The target is Dps, a DNA-binding ferritin-like protein from an uncultured Caudovirales phage.

Target sequence: MEQLQKAAKVAFASEFTFYLKAHFFHWNVEGINFQELHALFDTINSEVYSAIDPFAEKIRALGAYAPGSNSRFSVLSQINDETSVKPAEAMVAELLQDSDNMVKVLKRVYDMAEVAGEHGFSNFLAERMDAHRKHSWQLRATSK

Starting nanobody, numbered sequentially along the chain: EVQLVESGGGLVQAGGSLRLSCVASGITFSTNAMAWYRQPPGNERDWVATIFGGRISIADSVKGRFTVSRDNAKNTLYLQMNSLEPEDTATYYCWDFSSQIWGQGTLVTVSS

Folding the sequences together gives this model.
């Protein structure tokens, strides 16, 4: 149980960091493809943000407190806290790799939840993995 | 385990050239996005360049002077730095987006 709670907090912090990065890129993207990238990054950040509250509540249901501070997220996250503004192509490449990495982070928690018999939680994690697979598809297609 | 080791930094006069290397172990090199970042003394870490597949993106501040390449057989990422300027003085880091690992960095000092 404690190992599952810890892994869930890592995945939760990673989702929040991903959301913030996608939102940050949405604010700052420039170039000839501005309109579609601005919209795509908005769609992605909004989808991930919508999962933050439910994810925190799953951690509470496991019997742990959800982390809720920037410093805690920075320590826990498996997604790099990006501070640089970069060209649109580099933003797409970074979000794509982060989205693929989110699937890996979520998969680890999914496997632990299955072993622990937490099938409601593993179902939620599968939905998050599927959402990130969709983000990865759209980002990869955009990176052509 | 994944490890990244940067090398090739040093002291160089303005207008000079350096080639930085980042040797990776524990990752599949050919498909991952990798990047160079730099941190000038007393400043935040700044993005320099990204290589992803066959595509390269380079920061405007170094475009035309720096190039990025990789040798998949040697698991090595390169940064060729030409026409170096004092503002290029920084610790240079490589970054692997897949494993989320930084190297320890290599210091480049450009004297005027």
């Amino acid at each position: 149980m404690e190992q599952l709670q810890k892994a869930a907090k890592v995945a939760f912090a990673s989702e929040f960091t991903f959301y913030l990065k996608a939102h940050f890129f949405h604010w700052n993207v420039e170039g000839i493809n501005f309109q579609e990238l601005h919209a795509l990054f908005d769609t992605i950040n909004s989808e991930v943000y919508s999962a933050i509250d439910p994810f925190a509540e799953k951690i509470r249901a496991l019997g742990a407190y959800a982390p809720g501070s920037n410093s805690r997220f920075s320590v826990l996250s498996q997604i790099n806290d990006e501070t640089s503004v970069k060209p649109a192509e580099a933003m797409v490449a970074e979000l794509l790799q982060d989205s693929d990495n989110m699937v890996k982070v979520l998969k680890r928690v999914y496997d632990m939840a299955e072993v622990a018999g937490e099938h409601g939680f593993s179902n939620f994690l599968a939905e998050r993995m599927d959402a990130h697979r969709k983000h990865s598809w759209q980002l990869r297609a955009t990176s052509k | 385990e994944v490890q990244l080791v940067e090398s090739g930094g040093g002291l160089v006069q303005a207008g000079g050239s350096l080639r930085l290397s980042c040797v990776a172990s524990g990752i599949t090199f050919s498909t991952n996005a990798m990047a160079w970042y730099r941190q000038p003394p007393g400043n935040e870490r700044d993005w320099v360049a990204t290589i992803f597949g066959g595509r390269i993106s380079i920061a405007d501040s170094v475009k035309g002077r720096f190039t990025v390449s990789r040798d998949n057989a040697k698991n090595t990422l390169y940064l060729q730095m030409n026409s170096l300027e004092p503002e290029d003085t920084a610790t240079y880091y490589c970054w692997d987006f897949s494993s989320q690992i930084w190297g320890q960095g290599t210091l480049v000092t450009v004297s005027s």

All structures and binding outcomes here are computed predictions, not experimental measurements.

Problem. The starting nanobody is the first reference, the design a candidate has to beat. Its S57 in CDR2 grazes target E89 and A90, while its Q100 in CDR3 rests on target Q78 and hydrogen-bonds to D98 and the N80 backbone. What does S57Y+Q100R do?

Solution. Predicted binding is stronger, and this candidate becomes the reference. Y57 packs against target E89 and A90, and R100 hydrogen-bonds to Q78 and lies against N101. Binder Y37 and W102 also pick up target N80. The larger ring plausibly covers helix surface that serine hardly reaches, though the two effects cannot be separated.

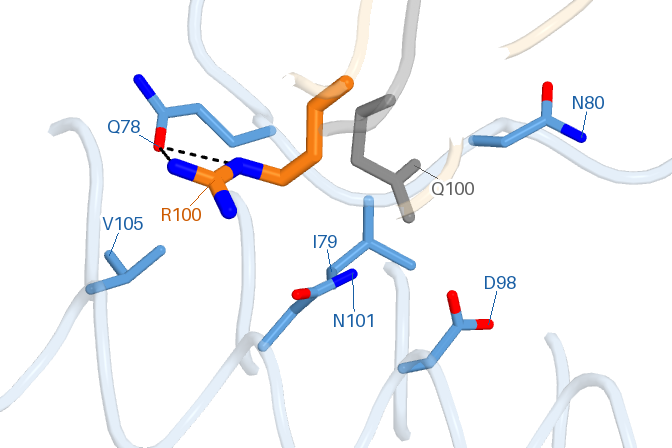
Q100R near target Q78, N80, D98 and N101, with the old side chain gray, the new one orange and target residues blue. In every panel, a dashed line is a polar contact in that particular model; only those that persist from model to model count as bonds in the text.

Problem. Binder Y57 covers target E89 and A90, and F97 in CDR3 packs against target E94 and Q97, its backbone bonded to N101. How does Y57G+F97Y fare?

Solution. It ranks far lower, with no reliable binding pose. Glycine removes the ring at 57 and may loosen CDR2, but either substitution could contribute.

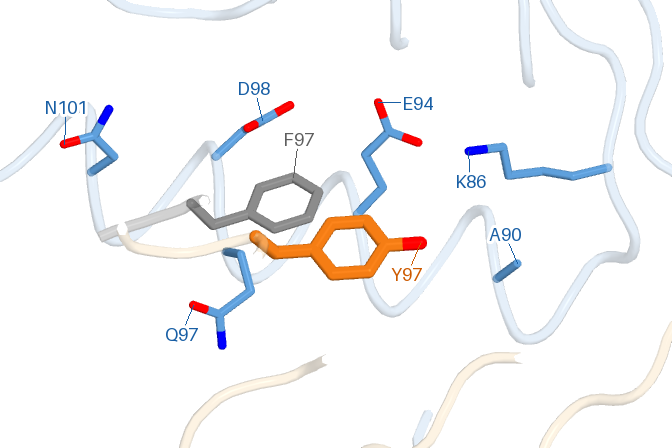
F97Y beside target K86, E94 and Q97.

Problem. Binder F97 lies on target E94 and Q97, and R100 on target Q78 and N101. What follows from F97E+R100E?

Solution. The predicted loss is large, and the complex cannot be modelled with confidence. The pair removes an aromatic contact and probably brings unwelcome negative charge near the target's acidic E94 and D98.

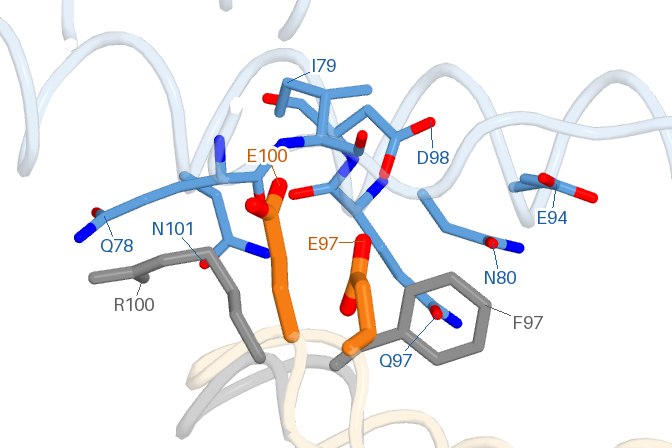
F97E+R100E laid onto the earlier design's pose, near target Q78, E94, Q97 and D98.

Problem. Binder R100 hydrogen-bonds to target Q78 and packs against Q78 and N101. How does R100S compare?

Solution. Predicted binding is improved, so S100 joins Y57 in the reference. Serine hydrogen-bonds to target N101 and the Q78 backbone, linking a helix to a loop. A short polar group seems to fit this gap better than a long, flexible, charged one.

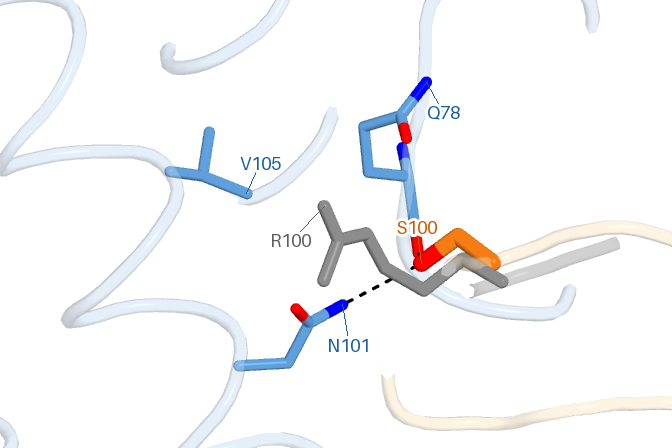
R100S among target Q78, N101 and V105.

Problem. Binder R55 in CDR2 hydrogen-bonds to the backbone of target S143, and S100 bridges target Q78 and N101. What is the effect of R55L+S100R?

Solution. This candidate is expected to be a weaker binder. L55 cannot form the side-chain hydrogen bond and finds no lasting contact. R100 bonds to target Q78 and reaches V105, while binder W102 leaves target N80. Since restoring arginine undoes the previous gain, the cost of L55 itself is unclear.

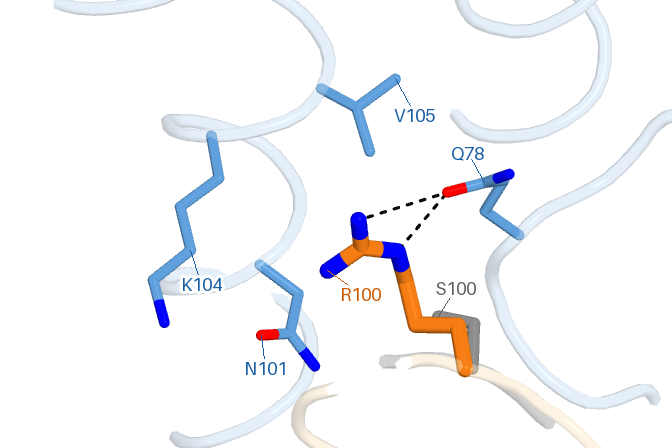
S100R with target Q78, N101, K104 and V105.

Problem. Binder N32 in CDR1 only brushes target Q97, while S100 bonds to target Q78 and N101. Where does N32R+S100R rank?

Solution. It ranks far lower and yields no dependable pose. Arginine at 100 has allowed a pose before, so R32 may add a problem of its own, perhaps crowding.

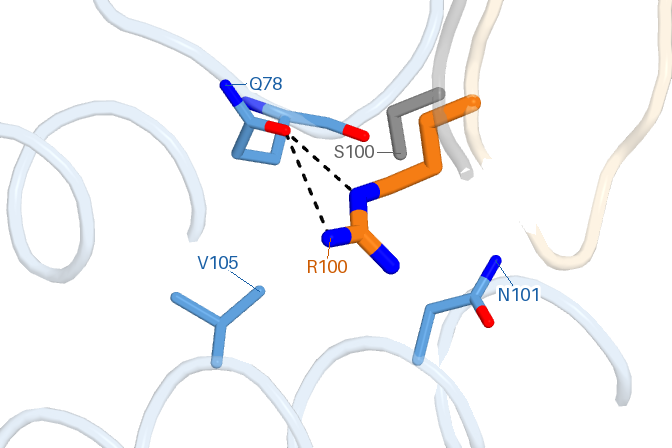
S100R next to target Q78, N101 and V105.

Problem. Binder G53 in CDR2 has no lasting contact with the target. What happens with G53Y?

Solution. Predicted binding is essentially unchanged, and the reference keeps glycine. The ring only skims target Q97, probably burying too little surface to matter.

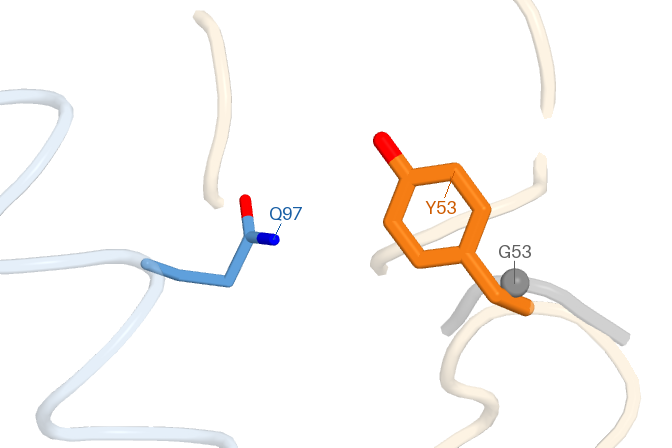
G53Y and target Q97.

Problem. Binder Y57 packs against target E89 and A90, and S98 in CDR3 hydrogen-bonds to target K104. How does Y57G+S98G perform?

Solution. Predicted binding is much weaker, without a trustworthy pose. Both side-chain contacts are removed, and two glycines may leave the loops too flexible. Y57G now features in two large losses, although never alone.

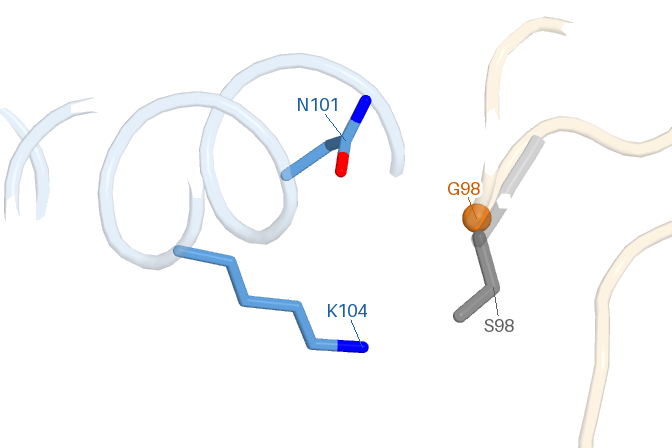
S98G laid onto the earlier design's pose, near target N101 and K104.

Problem. Binder N32 sits at the edge of target Q97. What comes of N32S?

Solution. The candidate ranks about level with the reference and is not kept. S32 makes no steady contact, suggesting that the asparagine's light touch contributes little.

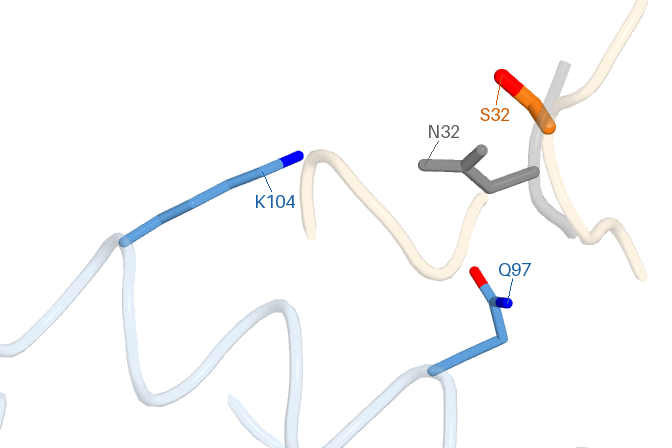
N32S near target Q97 and K104.

Problem. Binder F52 in CDR2 covers target A93, L96 and Q97, and F97 lies on target E94 and Q97. What does F52H+F97Q do?

Solution. Predicted binding is greatly reduced, and no convincing pose emerges. Both phenyl rings give way to more polar groups, which likely cover this helix face less well. How the loss divides between them is unknown.

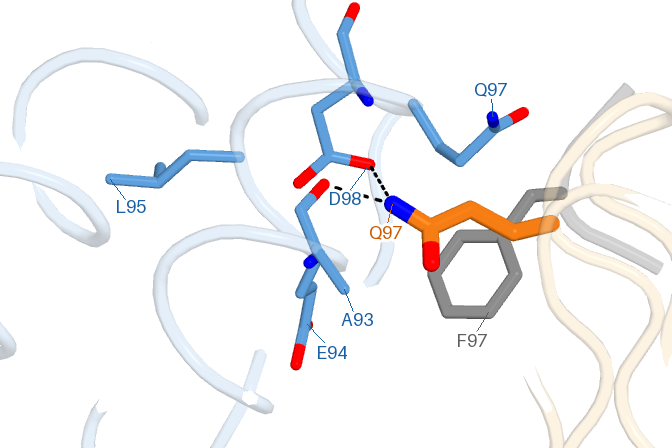
F97Q among target A93, E94, Q97 and D98.

Problem. Binder F52 packs against target A93, L96 and Q97, and W95 in CDR3 against target N80. How does F52Y+W95V compare?

Solution. The result is a predicted gain, and both substitutions enter the reference. Y52 stays on target A93 and trades L96 and Q97 for packing and a hydrogen bond with S143. V95 makes no steady contact, but binder W102 now hydrogen-bonds to target N80 as Y37 lets go of it. The added hydroxyl or the room freed at 95 may be responsible; neither is tested alone.

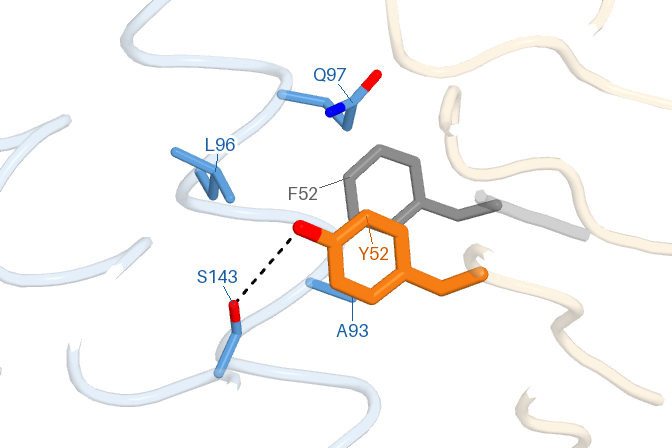
F52Y with target A93, L96, Q97 and S143.

Problem. In this reference, binder S100 hydrogen-bonds to target N101 and the Q78 backbone. What is the effect of S100R alone?

Solution. The candidate is expected to be a much weaker binder. R100 leaves target N101 to lie along the loop from S77 to N80, bonding to the S74 and S77 backbones. Binder Y52 and F97 gain packing, but R45 loses its backbone bond to target T83. Arginine apparently shifts the fit in a way that the extra contacts do not repay.

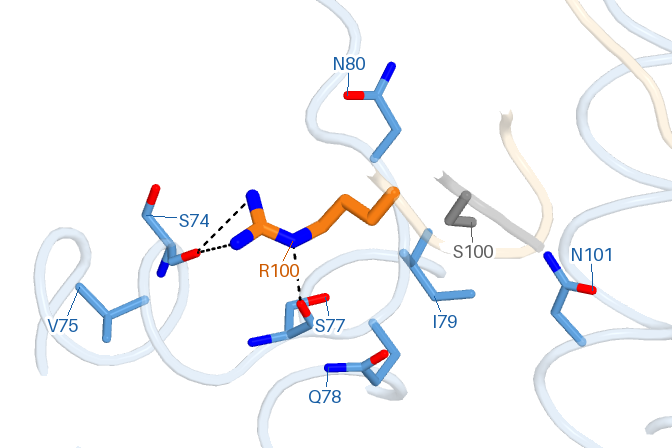
S100R beside target S74, S77, Q78, N80 and N101.

Problem. Binder S98 now lightly touches target Q97, N101 and K104, and S100 bridges target Q78 and N101. How does S98N+S100R fare?

Solution. It ranks far below the reference. N98 hydrogen-bonds to target K104 and, through its backbone, to N101. However, R100 again lies along target S77 to N80, and the bond from binder R45 to target T83 is again lost. S100R alone could account for the drop, and S98N does not rescue it.

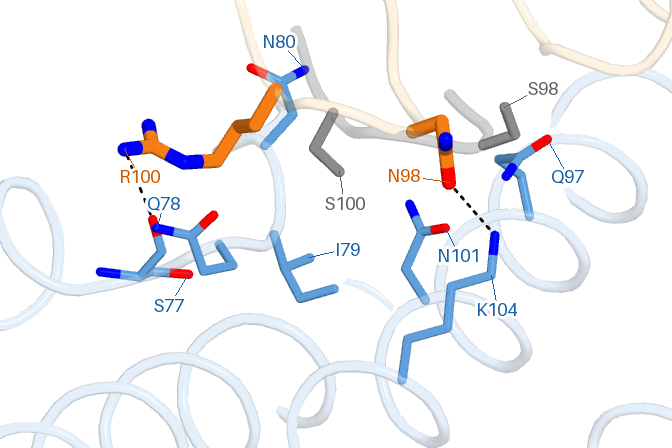
S98N+S100R near target S77, Q78, N80, N101 and K104.

Problem. Binder S98 lies just within reach of target Q97, N101 and K104. What follows from S98D?

Solution. Predicted binding is far weaker, even though the aspartate forms a salt bridge with target K104. The contacts do not explain this. One possibility is that stripping water from the carboxylate costs more than the pairing returns.

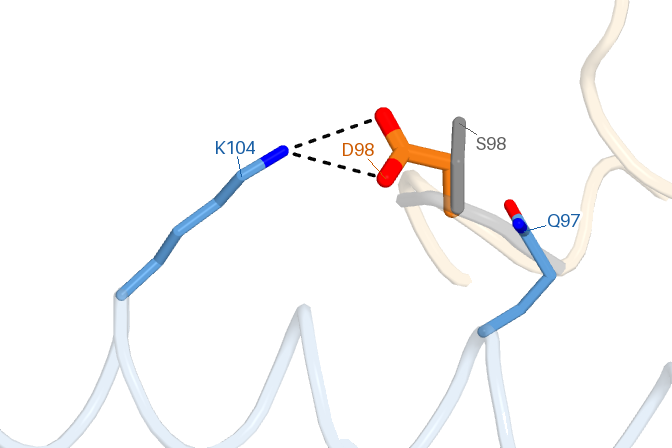
S98D with target Q97 and K104.

Problem. Binder F97 packs against target E94 and Q97, and S100 bonds to target Q78 and N101. Where does F97Y+S100Q rank?

Solution. Predicted binding is about the same, so the reference stands. Y97 keeps the packing and adds a hydrogen bond to target K86. Q100 bonds to target N80 and D98, while binder W102 loses its bond to N80. These exchanges may cancel. Tyrosine is tolerated at 97 here, which points toward Y57G as the likelier cause of the loss with Y57G+F97Y.

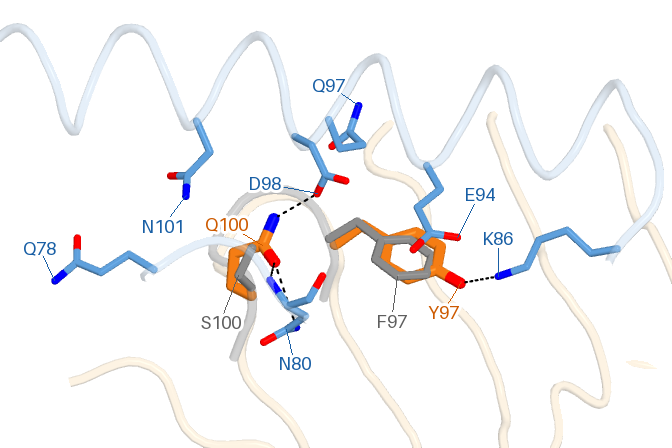
F97Y+S100Q among target N80, K86, E94, Q97 and D98.

The best design overall carries F52Y+S57Y+W95V+Q100S. It ranks far higher than the starting nanobody, with moderate confidence in its predicted interface.

Final sequence: EVQLVESGGGLVQAGGSLRLSCVASGITFSTNAMAWYRQPPGNERDWVATIYGGRIYIADSVKGRFTVSRDNAKNTLYLQMNSLEPEDTATYYCVDFSSSIWGQGTLVTVSS

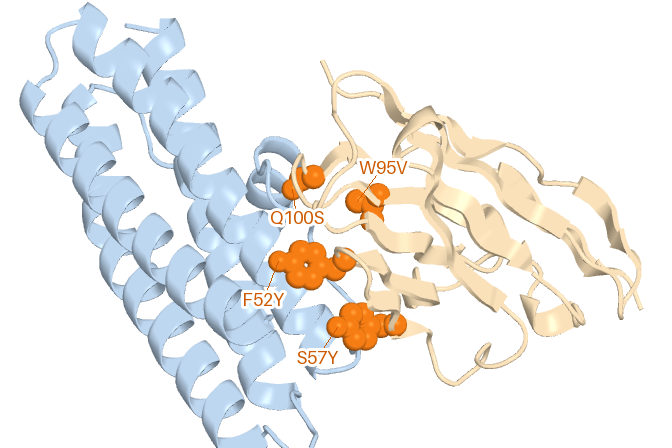
The whole final complex, with the target pale blue, the binder pale orange and side chains that differ from the start as orange spheres.

The predictions favor a binder that lays aromatic rings along the target's helix: Y57 over E89 and A90, Y52 over A93 with its hydroxyl reaching S143, and phenylalanine or tyrosine at 97 over E94 and Q97. At binder position 100 they favor an uncharged hydrogen-bonding side chain, with serine bridging target Q78 and N101 and glutamine comparable when paired with Y97. Binder position 98 is best left as serine, and 95 needs no large ring alongside Y52.

The target's loop is held by the binder's framework, with Y37 on E82 and K86, R45 on D81 and T83, W47 on S84, K86 and P87, and W102 on N80. These positions are never varied, so their importance is inferred from contacts. Binder R55 bonds to the target's S143 backbone and seems worth keeping, whereas the peripheral N32S and G53Y bring no predicted benefit.

The clearest choices to avoid are arginine in place of the binder's S100 and aspartate in place of its S98. Glycine at 57 or 98, arginine at 32, histidine at 52, glutamine or glutamate at 97, and glutamate at 100 are also suspect, though each is seen only in combination. An added hydrogen bond or salt bridge does not by itself ensure stronger predicted binding.